# A three-helix minibinder against a bacterial CopG family regulator

The binder covers a largely helical surface of a bacterial CopG family transcriptional regulator. Nonpolar and charged side chains line the target's C-terminal helix, and an earlier helix adds a more polar edge.

Target sequence: MASTLEKLETIARLTNQDVTHLLARAIELGVEQLWVQTIVDLYLKGQIPREEAIQAVGLKWVERAEQIRDAVLEDVRWGLGL

Starting binder, 66 residues: QSLLEKEYKEFVRILVELAKEKMEEGMSVEDALEFVLDAAIDSDRWDIYKAFFDLKKEAKEKAKKQ

Computed backbone of the complex, before any changes:
């Protein structure tokens, strides 16, 4: 299996990009993904209010998180006979 | 897709059993559901739930366009 570094070098070659800039972009993308995931999970656990979550990651991500929560809880309620 | 659906259904079954245990211990339905949601979010399988939700939503949107 190709290592992370091998993948970066391959992408750089295939797309004619500088490896250093590609690495910086990869870090930025990873941090953004972690940011969104962390904020919405804390919101769903009731640890930050909705308005703070919306300001942090935007309404779209908060609504998606709520839809996922509602879908899972609906399936659990159905399994319980409720 | 079939594997992902199977994993999702197994997760739901586990969550239902956990909720039943908590209700038998005296939790209200609402408190049991909150406990189960927290456990699901912290589980190694939360990504499976989110992936399955995305696939269901994608399938729904394709059906609406037909």

All structures and outcomes here come from computer prediction, not from experiment. Each trial mutates the template, the best design so far, and is compared with it. The template changes only where stated.

## Helix 2 of the binder

Trial 1 makes D38E in helix 2, and computed binding is essentially unchanged. The aspartate only grazes target K45, whereas the longer glutamate rests against it. No salt bridge appears, which may be why the extra reach brings no gain.

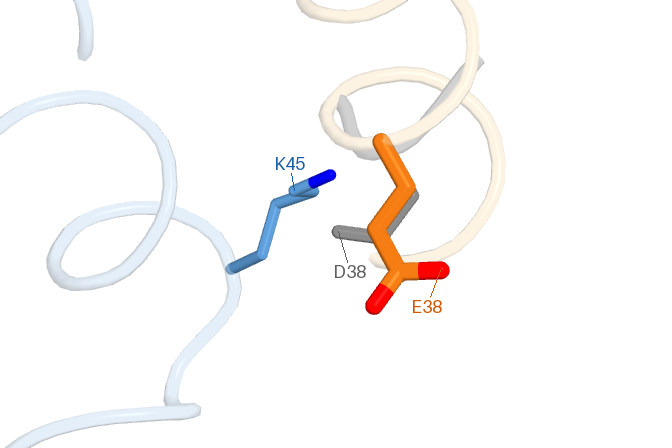
D38E beside target K45, with the old side chain in gray, the new one in orange and the target in blue. In every panel, a dashed line is a polar contact in that particular model; the discussion ignores those that don't recur across predictions.

In trial 2, D42W is predicted to bind far worse. The aspartate forms a salt bridge with target K45. Tryptophan still touches that lysine but cannot balance its charge, suggesting that the ion pair matters more than bulk here.

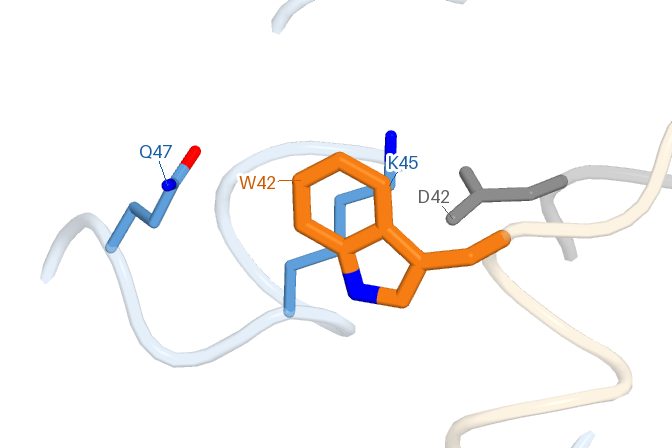
D42W with target K45 and Q47.

Trial 3 tests L37D, also in helix 2, and predicted affinity decreases. Both side chains lie against target R69 and L73, but binder L33 loses target V76 and binder V29 loses target L82, while other contacts form. Burying a carboxylate beside a leucine probably costs more than the nearby arginine repays.

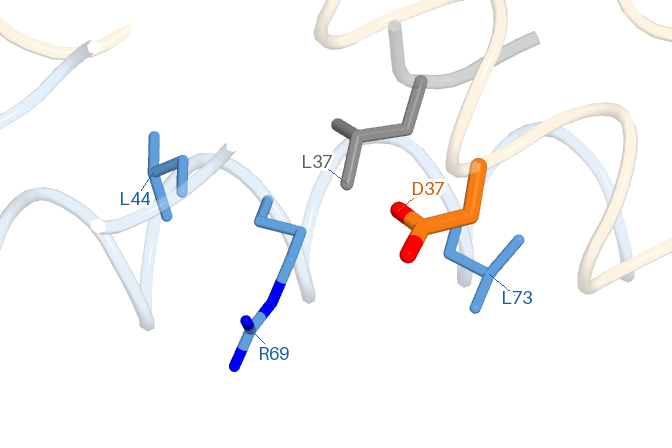
L37D with target L44, R69 and L73.

## The flanks of the target's C-terminal helix

With K20R in helix 1, trial 4 is predicted to bind better. Arginine keeps the lysine's contact with target L80 and adds a hydrogen bond to the backbone of target G79. Its guanidinium group plausibly suits the end of a helix, where backbone carbonyls lack partners. This design becomes the template.

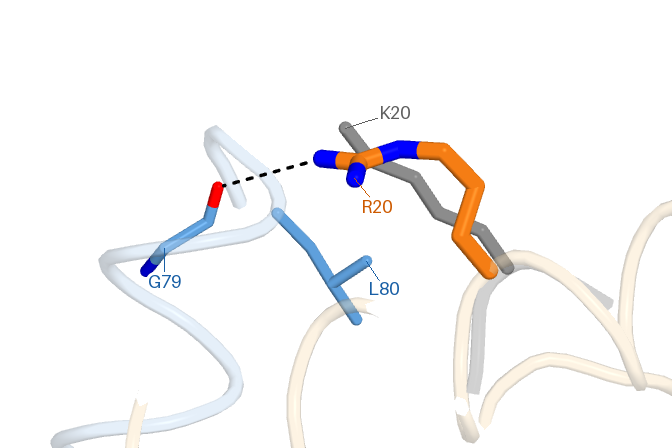
K20R with target G79 and L80.

Trial 5 combines I41V in helix 2 with F53H in helix 3 and gives a much poorer predicted binder. Valine retains the isoleucine's contacts with target D41, L44 and K45. Histidine keeps target Q67 and I68 but loses A71, as does binder Y49. Reduced nonpolar coverage is a likely cause, though the mutations cannot be separated.

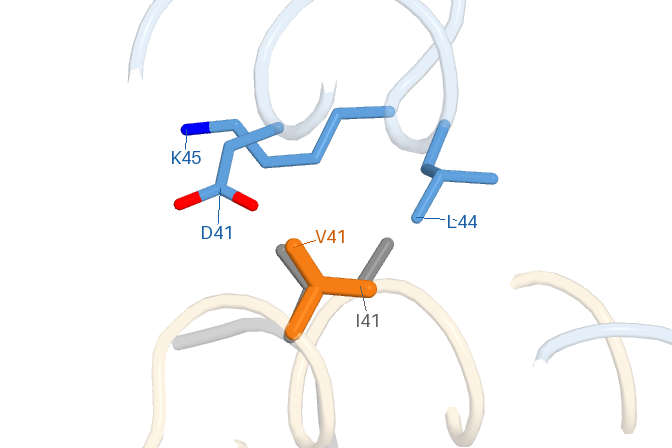
I41V with target D41, L44 and K45.

Trial 6, K56R in helix 3, leaves predicted affinity about level. The lysine has no consistent partner and the arginine merely brushes target D75, so this position appears peripheral.

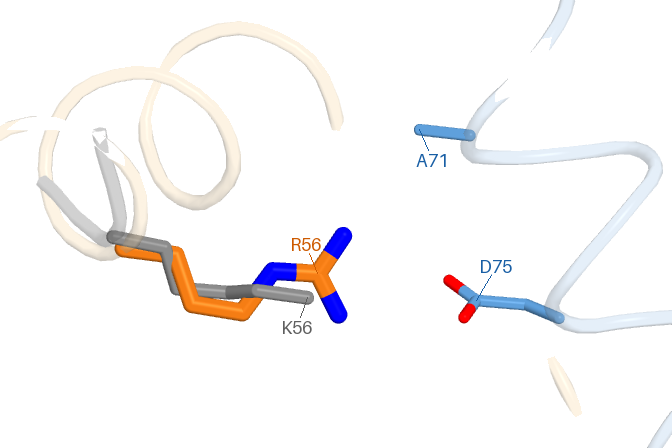
K56R with target A71 and D75.

Trial 7 introduces K50F in helix 3, and computed binding goes down sharply. Phenylalanine keeps the lysine's contact with target I68 and also reaches target W61, but binder Y49 loses its contact and backbone hydrogen bond with target A71. The rigid ring may push helix 3 out of position.

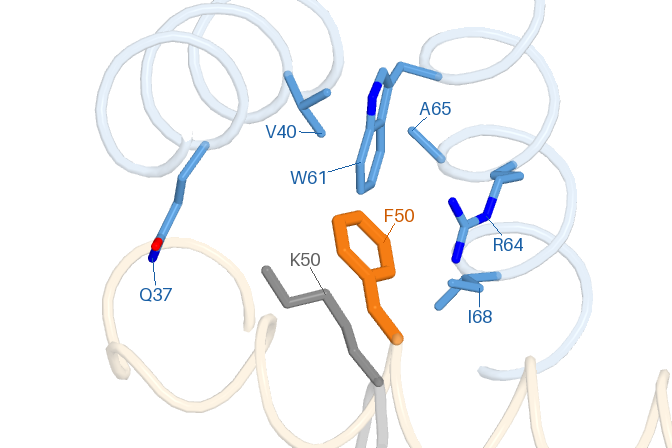
K50F with target Q37, V40, W61, R64, A65 and I68.

The pairing of D38V and K50Q in trial 8 is expected to be a stronger binder. Valine settles against target K45, which the aspartate hardly reaches. Glutamine stays on target I68 and hydrogen bonds to target Q37, a bond that K50 makes in the starting design but not in the template. Either mutation could supply the gain, and both enter the template.

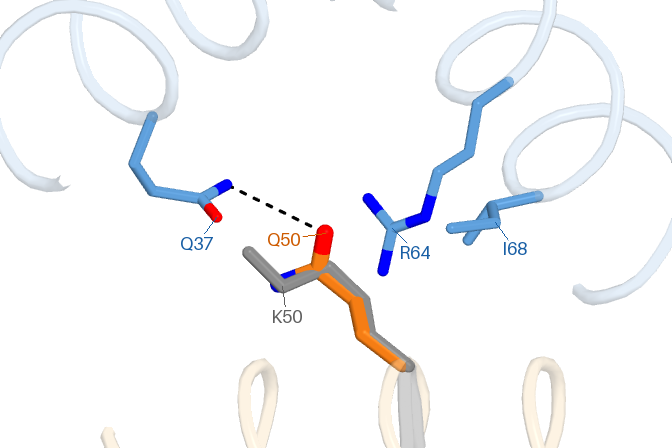
K50Q with target Q37, R64 and I68.

Trial 9 places V12P and L15S in helix 1, and the result is predicted to bind worse. The original side chains rest on target D75 and V76, respectively, while their replacements make only glancing contact. Binder Y8 also loses its hydrogen bond to target D75. Proline may distort the helix, and serine offers little nonpolar surface, so either could contribute.

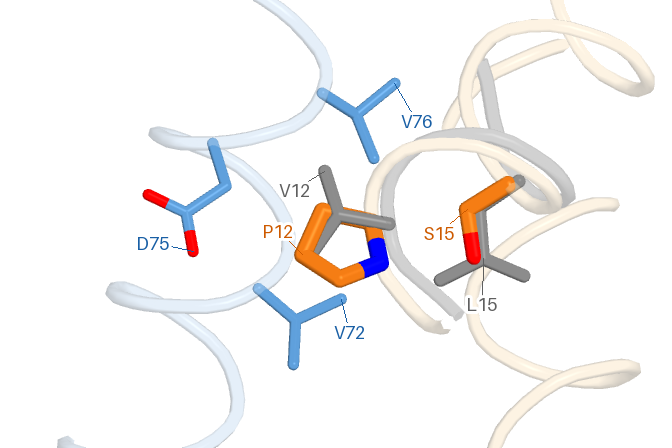
V12P and L15S with target V72, D75 and V76.

In trial 10, Q50F yields a far poorer predicted binder. The ring touches target W61, R64 and I68 but gives up the hydrogen bond to target Q37. Binder W46 loses target V72, and binder Y49 again loses target A71. As in trial 7, phenylalanine seems to gain local contact at its neighbours' expense.

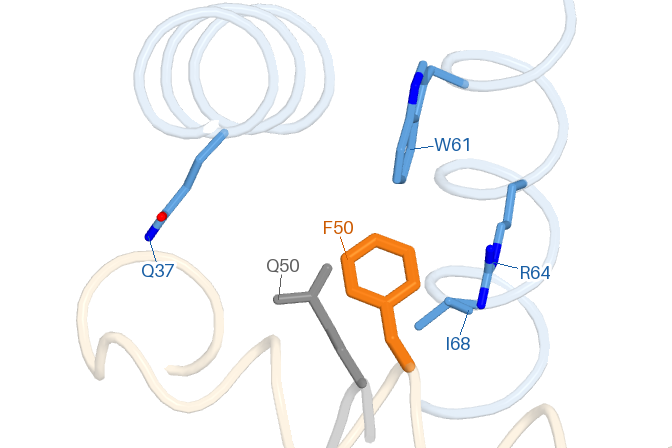
Q50F with target Q37, W61, R64 and I68.

## The aromatic face of helix 3 and surrounding sites

Trial 11 pairs V38W with Y49W, and predicted affinity falls. W38 touches target K45 just as valine does. Y49 lies across target I68, A71 and V72, hydrogen bonding to D75 and to the backbone of A71 and V72, whereas W49 holds no stable contact. Losing this network is the likelier cause, although neither mutation is tested alone.

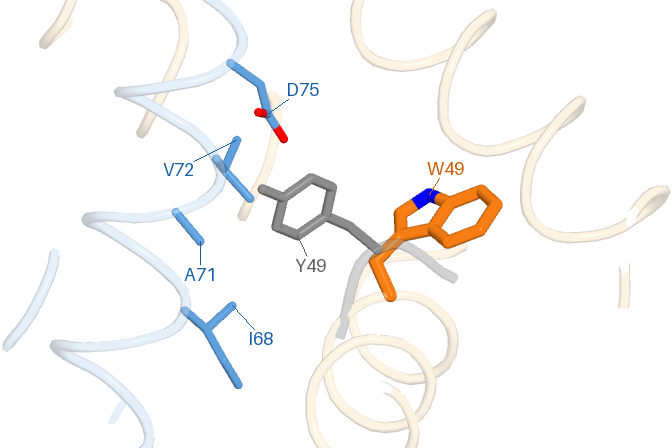
Y49W with target I68, A71, V72 and D75.

Trial 12, with I41R and F53L, is expected to be a much weaker binder. In the template, I41 meets target D41, L44 and K45, and F53 covers target Q67, I68 and A71. The variant cannot be placed reliably on the target, so there are no new contacts to explain the result or assign it to one mutation.

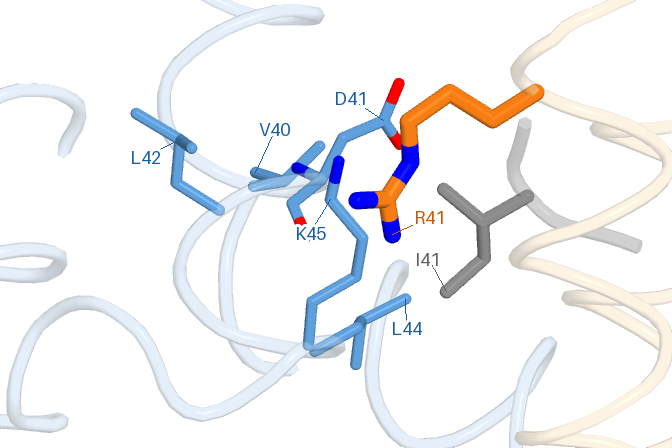
I41R, laid onto the template's pose, with target V40, D41, L42, L44 and K45.

For A19R with D42A in trial 13, computed binding drops steeply. In helix 1, arginine trades the alanine's contact with target L80 for contact and a backbone hydrogen bond with target V76. Binder V16 and R20 also lose target L80, and binder V29 loses target L82. A42 cannot form the salt bridge to target K45. Both crowding by arginine and the lost ion pair may contribute.

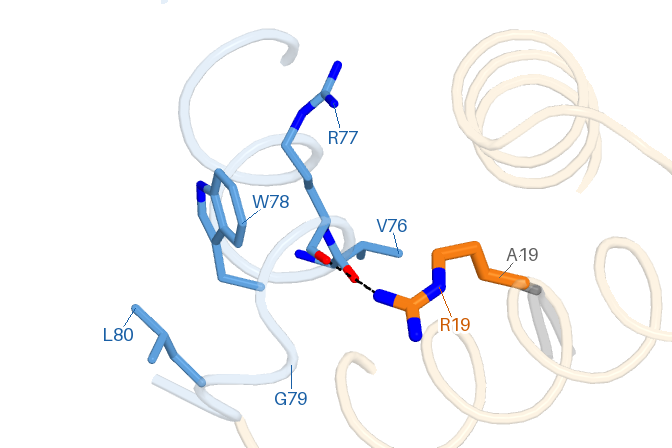
A19R with target V76, R77, W78, G79 and L80.

In trial 14, F53Q alone is predicted to bind worse. Glutamine retains target I68 and A71 but loses Q67. Binder W46 gives up its hydrogen bond to target D41 and its contact with V72, and binder Y49 loses target I68. The phenyl ring may therefore help seat the other aromatic residues of helix 3.

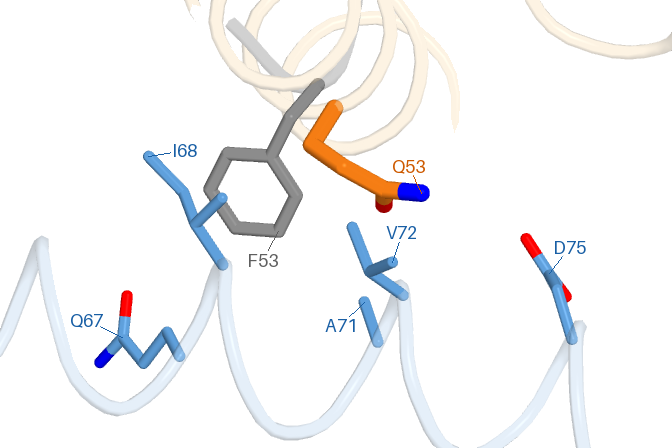
F53Q with target Q67, I68, A71, V72 and D75.

Trial 15 makes F53A, and predicted affinity decreases greatly. Of the ring's partners, alanine reaches only target I68, and binder Y49 loses target I68 and A71. A new salt bridge from binder K56 to target D75 does not compensate, suggesting that this patch needs broad nonpolar coverage.

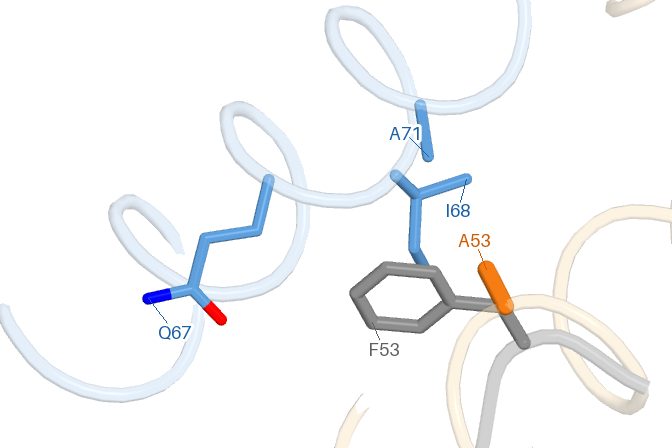
F53A with target Q67, I68 and A71.

With L15I in helix 1, trial 16 is predicted to bind about as well as the template. Isoleucine rests on target V76 as leucine does, consistent with a site that accepts either aliphatic shape.

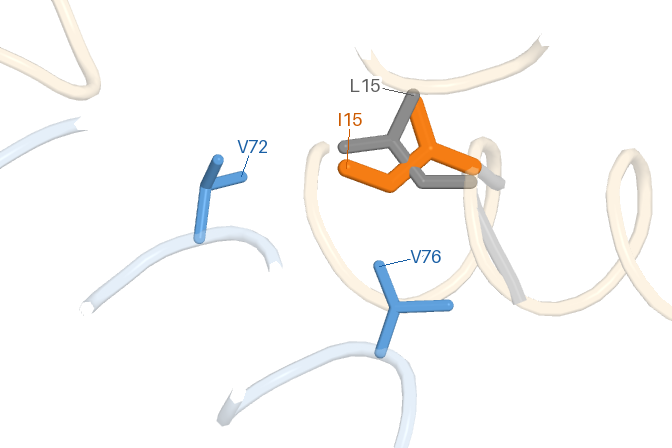
L15I with target V72 and V76.

Trial 17 combines M23K in helix 1 with F53K, and computed binding goes down a long way. Position 23 loses only a marginal contact with target L80. K53 keeps target I68 and A71 but not Q67, and binder W46 and Y49 lose hydrogen bonds to target D41 and A71. The earlier single mutations point to position 53, though M23K may contribute.

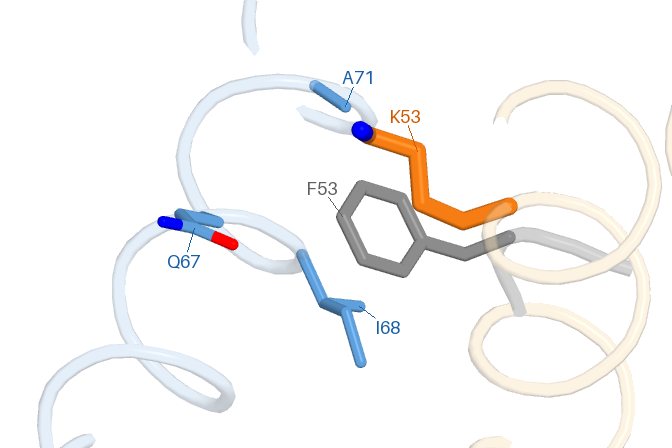
F53K with target Q67, I68 and A71.

Trial 18 joins E30P in helix 2 with Y49L and is expected to be a weaker binder. Neither residue at position 30 engages the target consistently. Leucine keeps only target V72 among the tyrosine's partners and has no side-chain group for hydrogen bonding. That loss could explain the result, but proline may also disturb helix 2.

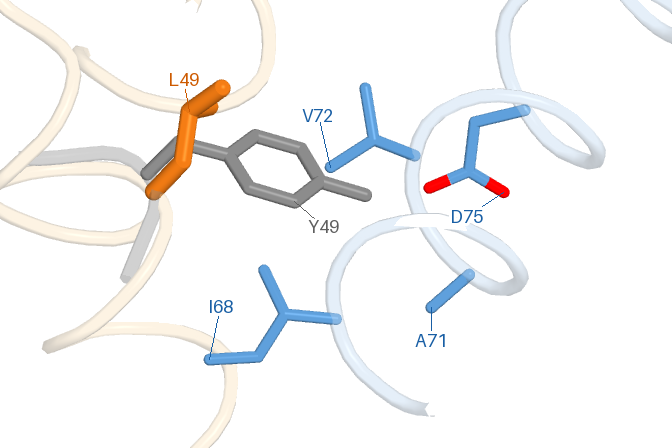
Y49L with target I68, A71, V72 and D75.

## What the target wants from a binder

The best design comes from trial 8 and carries K20R, D38V and K50Q. It is predicted to bind far better than the starting design, with a confidently modelled interface.

Best binder sequence: QSLLEKEYKEFVRILVELAREKMEEGMSVEDALEFVLVAAIDSDRWDIYQAFFDLKKEAKEKAKKQ

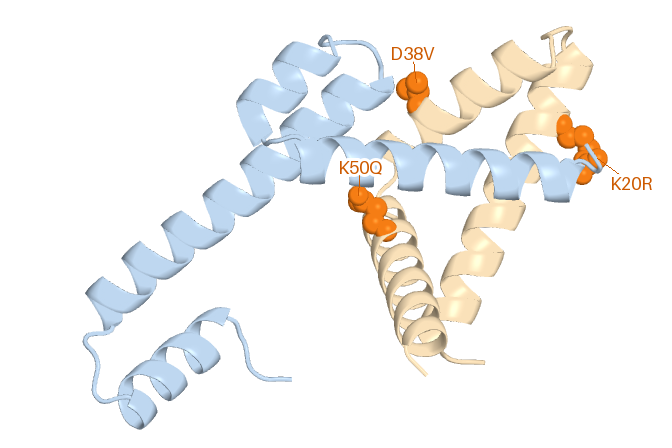
The final complex, with the target in pale blue, the binder in pale orange and the side chains that differ from the start as orange spheres.

The predictions favor an aromatic face on helix 3, over target I68, A71 and V72. Binder F53 has the firmest support, since every variant replacing it is a poorer predicted binder. Binder Y49 combines nonpolar contact with hydrogen bonds, though it is only mutated alongside other positions. Binder W46 adjoins them but is untested.

Along the rest of the interface, the predictions favor aliphatic side chains: leucine at binder position 37 and leucine or isoleucine at 15. Binder V16, A19, L33 and I41 extend this coverage, without being tested individually. The preferred polar partners are binder D42 for target K45 and binder R20 for the target G79 backbone. Binder Q50, facing target Q37, is favored together with V38.

The predictions argue against phenylalanine at binder position 50, aspartate at 37, removing the charge at 42, and small or polar residues at 53. Proline within the helices and arginine at 19 or 41 also appear unfavorable, although each is seen only in paired mutations.